The target is a response regulator from the Terrabacteria group, annotated with a CheY-like receiver domain and a winged-helix DNA-binding domain; this sequence may cover only one domain.

Target: MTKPMKYRDLVRLLKNAGFVFAREGKGDHEVWEHPELSRPVILTQTREISPAVTRIALKAIEQLSKNA

Starting nanobody, numbered sequentially along the chain: QVQLVESGGGSVQAGGSLRLSCAASGTISSIDIVGWFRQAPGKEREGVAALVIDNGRAYYADSVKGRFTVSLDNAKNTVYLQMNSLKPEDTALYYCAAVVPRGGGGDYPRYTSYWGQGTQVTVSA

In silico complex, binder last:
């Protein structure tokens, strides 16, 4: 079961994995893209990231480890 | 504030090479990531490469792996994209972007990206 994660911690993982903040979306959304992935990770600008979004982001990072 | 200027674009025949430059100025010590993107007419912009400044790791789209290399010259505050074995499908406007935290600190600092104007790369068959 994925627990919520603080925004700053999740973003730190994304940045260290090579995600680029590509643009700000509507409604306080941030679009983070990675050249090895076709699907972006979309975050909301909140103190804590929901468990669902956290799981999606961590799985994207995990996929990069497999593609290495 | 960060300003980025791309250069090095041009026309080349298939199989040729070009080296793009992304020169950064301003408060460049805060840049976390530099990314390269490209957009061909009628297509969506796509990521090409990314360089994580803290650890020096580089990442590439599958379509350019083995042909493109990103590097950093700290002394010149410039990131390069070396493009070898160019193909007609590499034809696009190439942009660099710098990811920067914007003030605040604490639990959720805001981020922004600064973008250059782009440099055109045209590869003839």
């Amino acid at each position: 079961m994925t627990k919520p994660m603080k925004y700053r911690d999740l973003v730190r993982l994304l940045k260290n994995a090579g995600f680029v903040f590509a643009r700000e979306g509507k409604g306080d959304h941030e679009v983070w893209e990675h050249p090895e992935l076709s699907r972006p990770v979309i975050l909301t600008q909140t103190r804590e990231i929901s468990p669902a979004v956290t799981r999606i982001a961590l799985k994207a990072i995990e996929q990069l480890s497999k593609n290495a | 504030q960060v300003q980025l200027v791309e250069s090095g674009g041009g026309s080349v025949q298939a199989g040729g090479s070009l080296r793009l430059s992304c020169a950064a100025s301003g408060t460049i010590s805060s840049i976390d990531i530099v990314g390269w993107f490209r957009q061909a007419p009628g297509k969506e912009r796509e990521g090409v490469a990314a360089l994580v400044i803290d650890n020096g790791r580089a990442y590439y789209a599958d379509s350019v792996k083995g042909r493109f290399t990103v590097s950093l010259d700290n002394a010149k505050n410039t990131v390069y994209l070396q493009m070898n074995s160019l193909k007609p499908e590499d034809t696009a406007l190439y942009y660099c972007a710098a990811v920067v935290p914007r003030g605040g600190g604490g639990d959720y600092p805001r981020y922004t990206s600064y973008w250059g104007q782009g440099t055109q790369v045209t590869v003839s068959a």

Every structure and effect described here came from a computer prediction, and none was measured.

The first variant was Tyr59→Ser + Ser113→Gly. The binder's Tyr59, in CDR2, lay against target Ala17, Gly18 and His34, while Ser113, in CDR3, touched target Phe21 and hydrogen-bonded to its backbone. Predicted binding was essentially unchanged, and the starting design remained the lead. The variant could not be placed reliably on the target, so the tie was weak evidence that either side chain was dispensable.

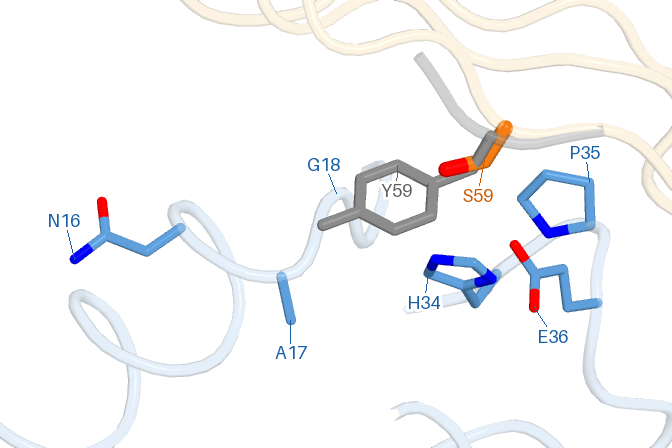
Tyr59→Ser near target Ala17, Gly18 and His34, with the old side chain in gray, the new one in orange and target residues in blue. These views use one predicted model apiece and draw its polar contacts as dashes; the text counts only contacts that most of the models share.

Next came Ile33→Val in CDR1, where the isoleucine rested against Lys15 on a target helix. Predicted binding improved greatly, and this became the current lead. Valine kept the Lys15 contact, while binder Tyr111 lost its hydrogen bond to that lysine and its contact with target Phe21. Those losses did not explain the gain, though a slightly smaller nonpolar side chain may have fitted more easily.

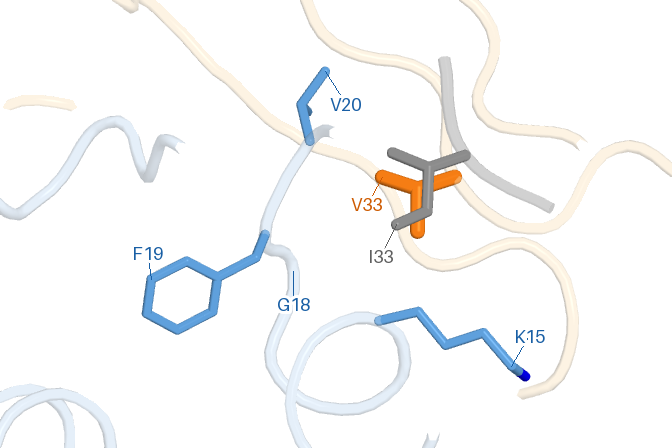
Ile33→Val beside target Lys15, Gly18, Phe19 and Val20.

Tyr59→Gln replaced the CDR2 ring, which in the current lead covered target Ala17, Gly18, His34 and Glu36. The variant scored far below the lead, and no dependable binding arrangement emerged. A flexible amide probably made a poor substitute for a broad ring on this patch, although the earlier tie involving serine left the need for tyrosine somewhat uncertain.

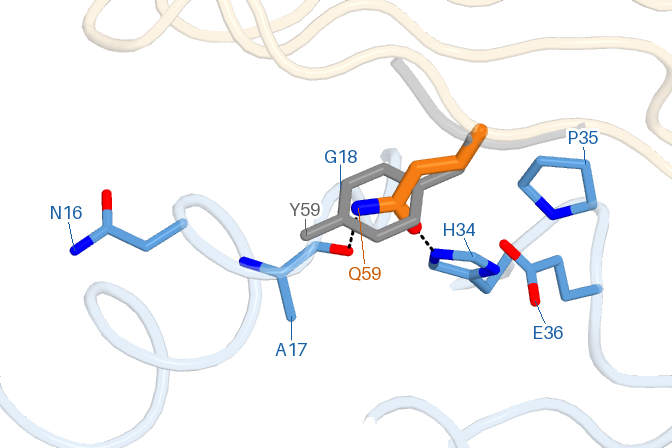
Tyr59→Gln with target Ala17, Gly18, His34 and Glu36.

Ser113→Trp changed the CDR3 residue that hydrogen-bonded to the backbone of target Phe21. Predicted binding was sharply reduced, and the nanobody's position became uncertain. Bonding to the backbone of a strand requires a close approach, and a bulky indole may have prevented it.

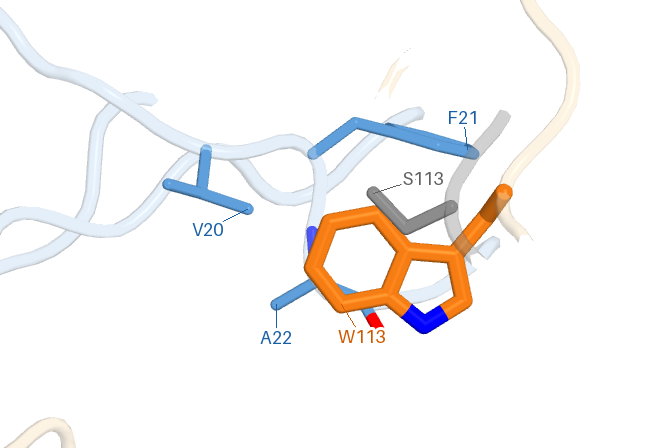
Ser113→Trp beside target Val20, Phe21 and Ala22.

In Asp32→Gly + Ser113→Val, the substitutions fell on the CDR1 aspartate that formed a salt bridge with target Lys15 and on the serine at target Phe21. This pair ranked far lower than the current lead and gave no trustworthy complex. Glycine has no charge and valine no hydroxyl, so either loss could have been responsible.

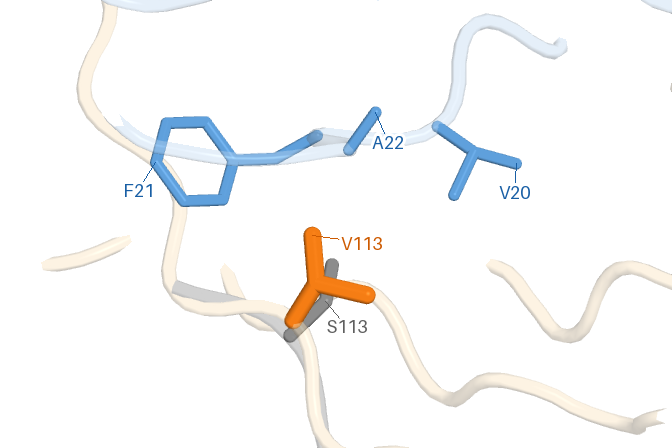
Ser113→Val near target Val20, Phe21 and Ala22, with the variant laid onto the earlier design's pose.

Val33→Thr put a hydroxyl in place of a methyl group on the CDR1 side chain resting against target Lys15. It scored below the current lead. Threonine only grazed target Lys15, Phe19 and Val20, and binder Arg110 lost a salt bridge to target Glu24. Because valine and threonine have nearly the same shape, the result suggested a preference for nonpolar surface, perhaps against the hydrocarbon part of the lysine.

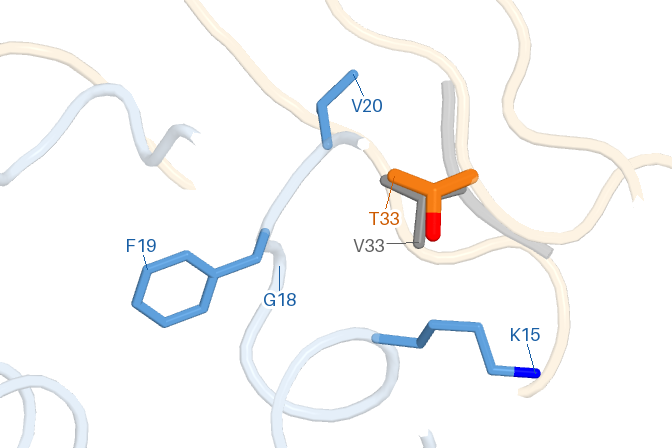
Val33→Thr among target Lys15, Phe19 and Val20.

At the same CDR1 position, Val33→Arg exchanged the short side chain touching target Lys15 for a long, positive one. Predicted binding fell steeply, with no settled orientation for the nanobody. Arginine probably needed more room than was available, and its charge may have repelled the lysine.

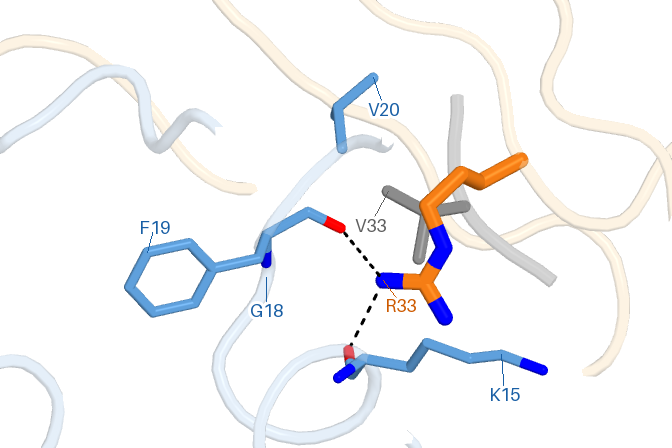
Val33→Arg next to target Lys15, Gly18, Phe19 and Val20.

Pro109→Gly removed a CDR3 proline that leaned on Arg8 of the target helix. The variant ranked higher and became the current lead, carrying Val33 with it. Glycine only brushed target Tyr7, Arg8 and Val11, but neighboring binder Arg110 now lay against Tyr7, while binder Asp107 lost its salt bridge to target Arg47. Proline restricts the backbone, so removing it may have let the loop settle more favorably.

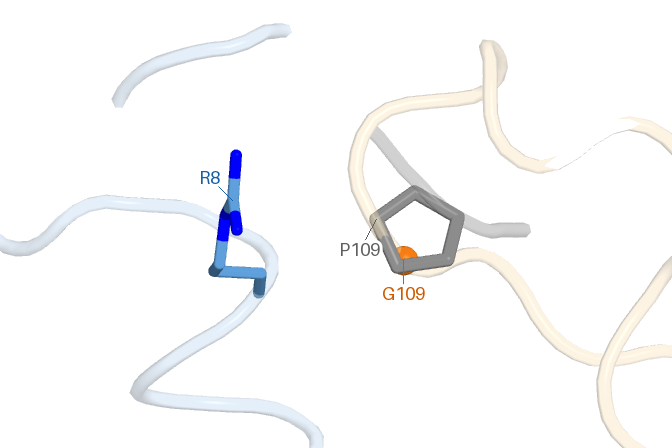
Pro109→Gly beside target Arg8.

Ser113→Tyr placed a phenol where the CDR3 serine bonded to the backbone of target Phe21. It scored far below the current lead, and its placement was unreliable. Tyrosine retains a hydroxyl, but at the far end of a ring, probably out of position for the same bond. As with tryptophan, size was a likely obstacle.

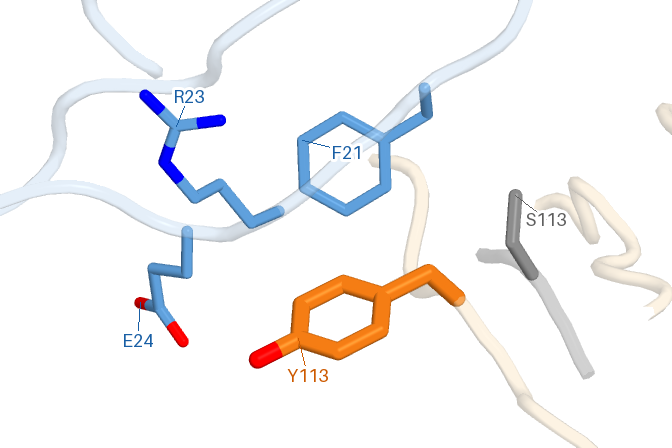
Ser113→Tyr near target Phe21, Arg23 and Glu24.

Gly109→Asp added an acid at the CDR3 position that lightly touched target Tyr7, Arg8 and Val11. Predicted binding was about the same, and the lead kept glycine. The aspartate rested against Arg8, and binder Asp107 regained its salt bridge to target Arg47. The position evidently tolerated a small acid, and the earlier benefit may have come from losing proline more than from glycine itself. Restoring the salt bridge brought no clear net advantage.

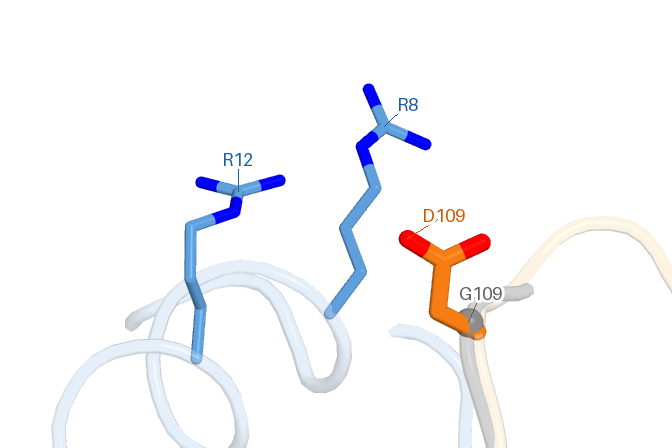
Gly109→Asp with target Arg8 and Arg12.

Tyr111→His altered the CDR3 ring nestled among target Val11, Lys15 and Trp32. Predicted binding was reduced. Histidine kept those partners and added a hydrogen bond to Lys15; binder Val99 also reached target Phe21, while binder Arg110 left target Tyr7. The smaller, more polar ring may have filled this largely hydrophobic site less well, and the new bond did not compensate.

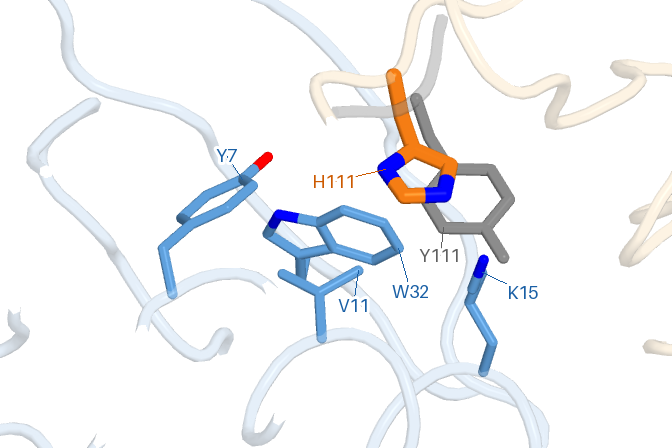
Tyr111→His among target Tyr7, Val11, Lys15 and Trp32.

Val33→Tyr brought an aromatic ring to the CDR1 site against target Lys15. This variant ranked much lower than the current lead and could not be positioned with confidence. Together with isoleucine, threonine and arginine, it suggested a tight space best suited to a compact, nonpolar side chain.

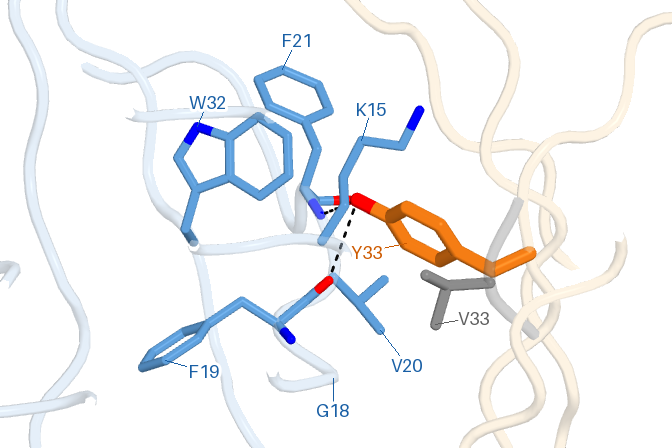
Val33→Tyr near target Lys15, Val20, Phe21 and Trp32.

Gly35→Phe + Asp54→Arg changed a CDR1 glycine that just reached target Val20 and a CDR2 aspartate in slight contact with target Lys15 and Asn16. Predicted binding dropped heavily, and no reliable complex was obtained. Phenylalanine may have crowded the interface or the nanobody's own fold, and arginine may have been repelled by Lys15. The pair could not separate those explanations.

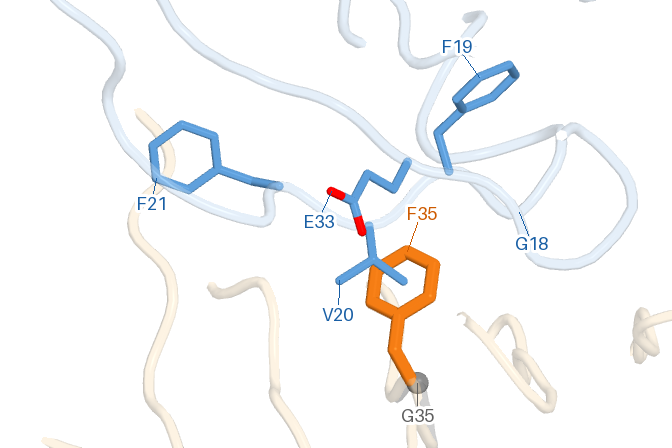
Gly35→Phe near target Gly18, Val20 and Glu33, with the variant laid onto the earlier design's pose.

Arg110→Tyr replaced the CDR3 arginine that lay along target Tyr7 and hydrogen-bonded to target Gln45. The result scored below the current lead. Tyrosine touched both residues but lacked the hydrogen bond. Arginine's reach and hydrogen-bond donors probably suited this spot better, and its charge may have complemented nearby target Glu24 and Glu30.

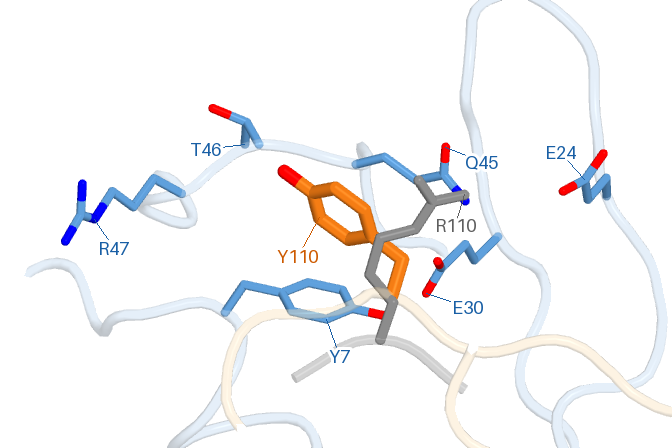
Arg110→Tyr with target Tyr7, Glu24, Glu30 and Gln45.

Asp32→His + Arg110→Ala combined substitutions at the CDR1 salt bridge to target Lys15 and the CDR3 contact with target Tyr7 and Gln45. The variant ranked far lower, and its binding geometry was left unresolved. Histidine could not supply the negative charge, and alanine was presumably too short to reach arginine's partners. Both were plausible costs, but their shares were unknown.

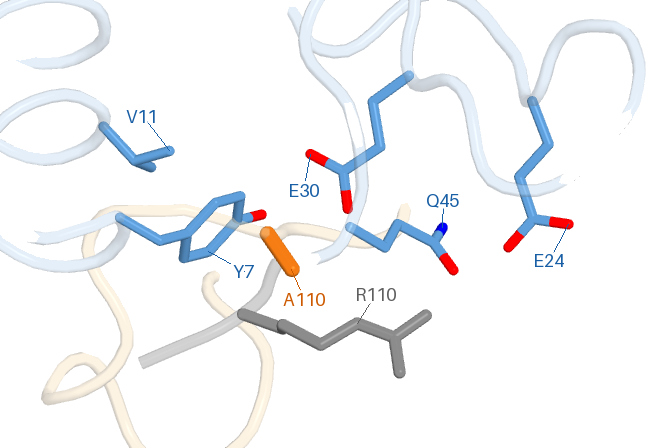
Arg110→Ala near target Tyr7, Glu24 and Gln45, with the variant laid onto the earlier design's pose.

Tyr111→Gln + Ser113→Phe changed the CDR3 ring among target Val11, Lys15 and Trp32, along with the serine bonded to target Phe21. Predicted binding was greatly reduced, and the nanobody found no convincing placement. Losing the ring at 111 and adding one at 113 both resembled earlier unfavorable changes, so either or both may have contributed.

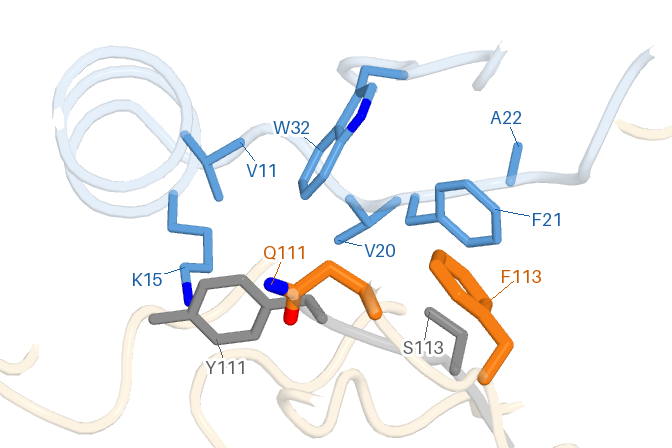
Tyr111→Gln + Ser113→Phe with target Val11, Lys15, Phe21 and Trp32.

Pro101→Asp changed a CDR3 proline that had no consistent contact with the target. It scored far below the current lead. Aspartate made no lasting contact either; elsewhere, binder Asp107 came against target Arg47 and binder Arg110 lost target Tyr7. These shifts hardly explained so large a drop. The proline may have helped hold the loop in shape.

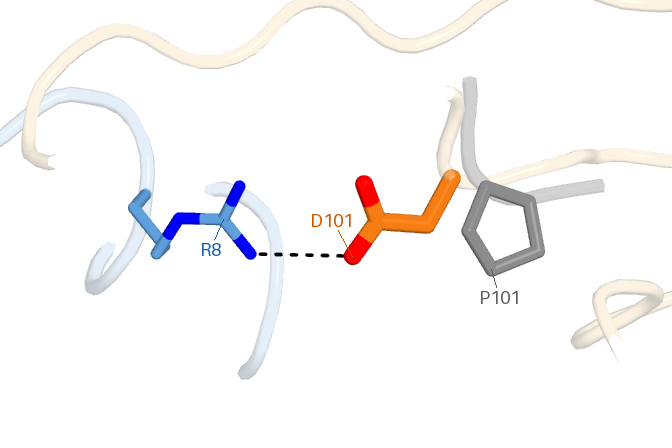
Pro101→Asp shown with target Arg8.

Ala50→Ile + Gly109→Tyr enlarged the CDR2 alanine against target Pro35 and the CDR3 glycine skimming target Tyr7, Arg8 and Val11. This combination ranked well below the current lead, with the complex too uncertain to read contacts from. Crowding at either site was plausible, but neither substitution was tested alone.

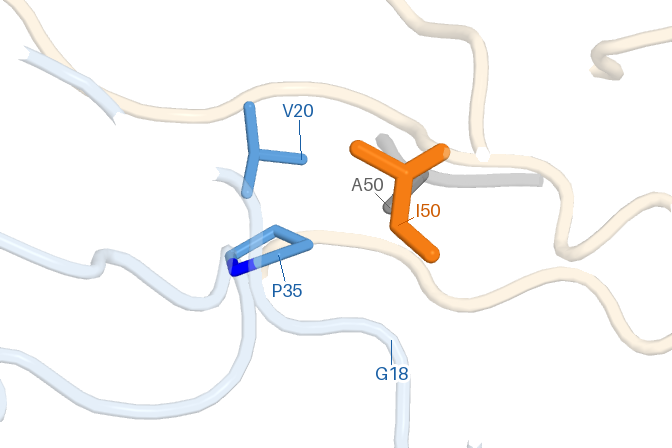
Ala50→Ile near target Gly18, Val20 and Pro35.

Gly106→Asp + Ser113→Thr changed two CDR3 residues, a glycine with no persistent target contact and the serine bonded to the backbone of target Phe21. Predicted binding improved, and both substitutions entered the current lead. Threonine preserved the hydrogen bond and the Phe21 contact, Asp106 found no regular partner, and binder Tyr59 lost contact with target Glu36. Threonine's methyl may have improved the fit, or aspartate may have favored the loop's shape or the target's positive surface. Neither could be credited separately.

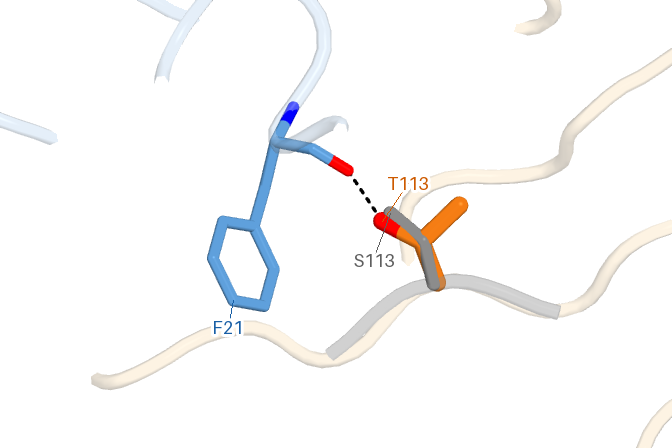
Ser113→Thr beside target Phe21.

That variant was the best overall, carrying Ile33→Val + Gly106→Asp + Pro109→Gly + Ser113→Thr. It ranked far higher than the starting nanobody, although its predicted interface was only moderately confident.

Final nanobody: QVQLVESGGGSVQAGGSLRLSCAASGTISSIDVVGWFRQAPGKEREGVAALVIDNGRAYYADSVKGRFTVSLDNAKNTVYLQMNSLKPEDTALYYCAAVVPRGGGDDYGRYTTYWGQGTQVTVSA

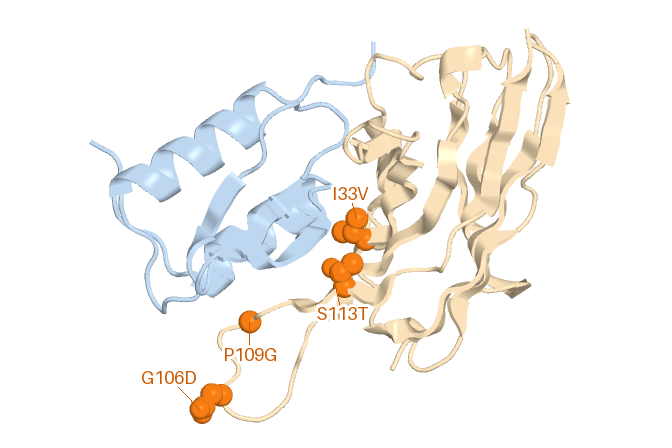
The whole final complex, with the target in pale blue, the binder in pale orange and side chains that differ from the start as orange spheres.

The predictions favored a binder built around target Lys15 and the adjoining strand. Compact, nonpolar Val33 rested on that lysine, Asp32 and Asp54 formed salt bridges with it, and Tyr111 lay between it and target Val11 and Trp32. The acids were only changed in paired substitutions, so their individual value remained uncertain. At the backbone of target Phe21, the best designs used a short hydroxyl side chain, serine or threonine at binder position 113.

On either side, the predictions favored binder Tyr59 over target Ala17, Gly18 and His34, and binder Arg110 at target Tyr7 and Gln45. Within CDR3, they favored keeping Pro101 and having glycine or aspartate at 109. Binder Phe37, Val99 and Trp115 covered target Val20 and Ala22, and binder Ala50 and Ala61 met target Pro35, though none of these was tested alone.

The substitutions to avoid, by these predictions, were large or polar side chains at binder position 33, aromatic rings at 113, glutamine at 59, histidine at 111, tyrosine at 110 and aspartate at 101. Small adjustments of size and flexibility fared best, and an added hydrogen bond or salt bridge did not by itself ensure better predicted binding.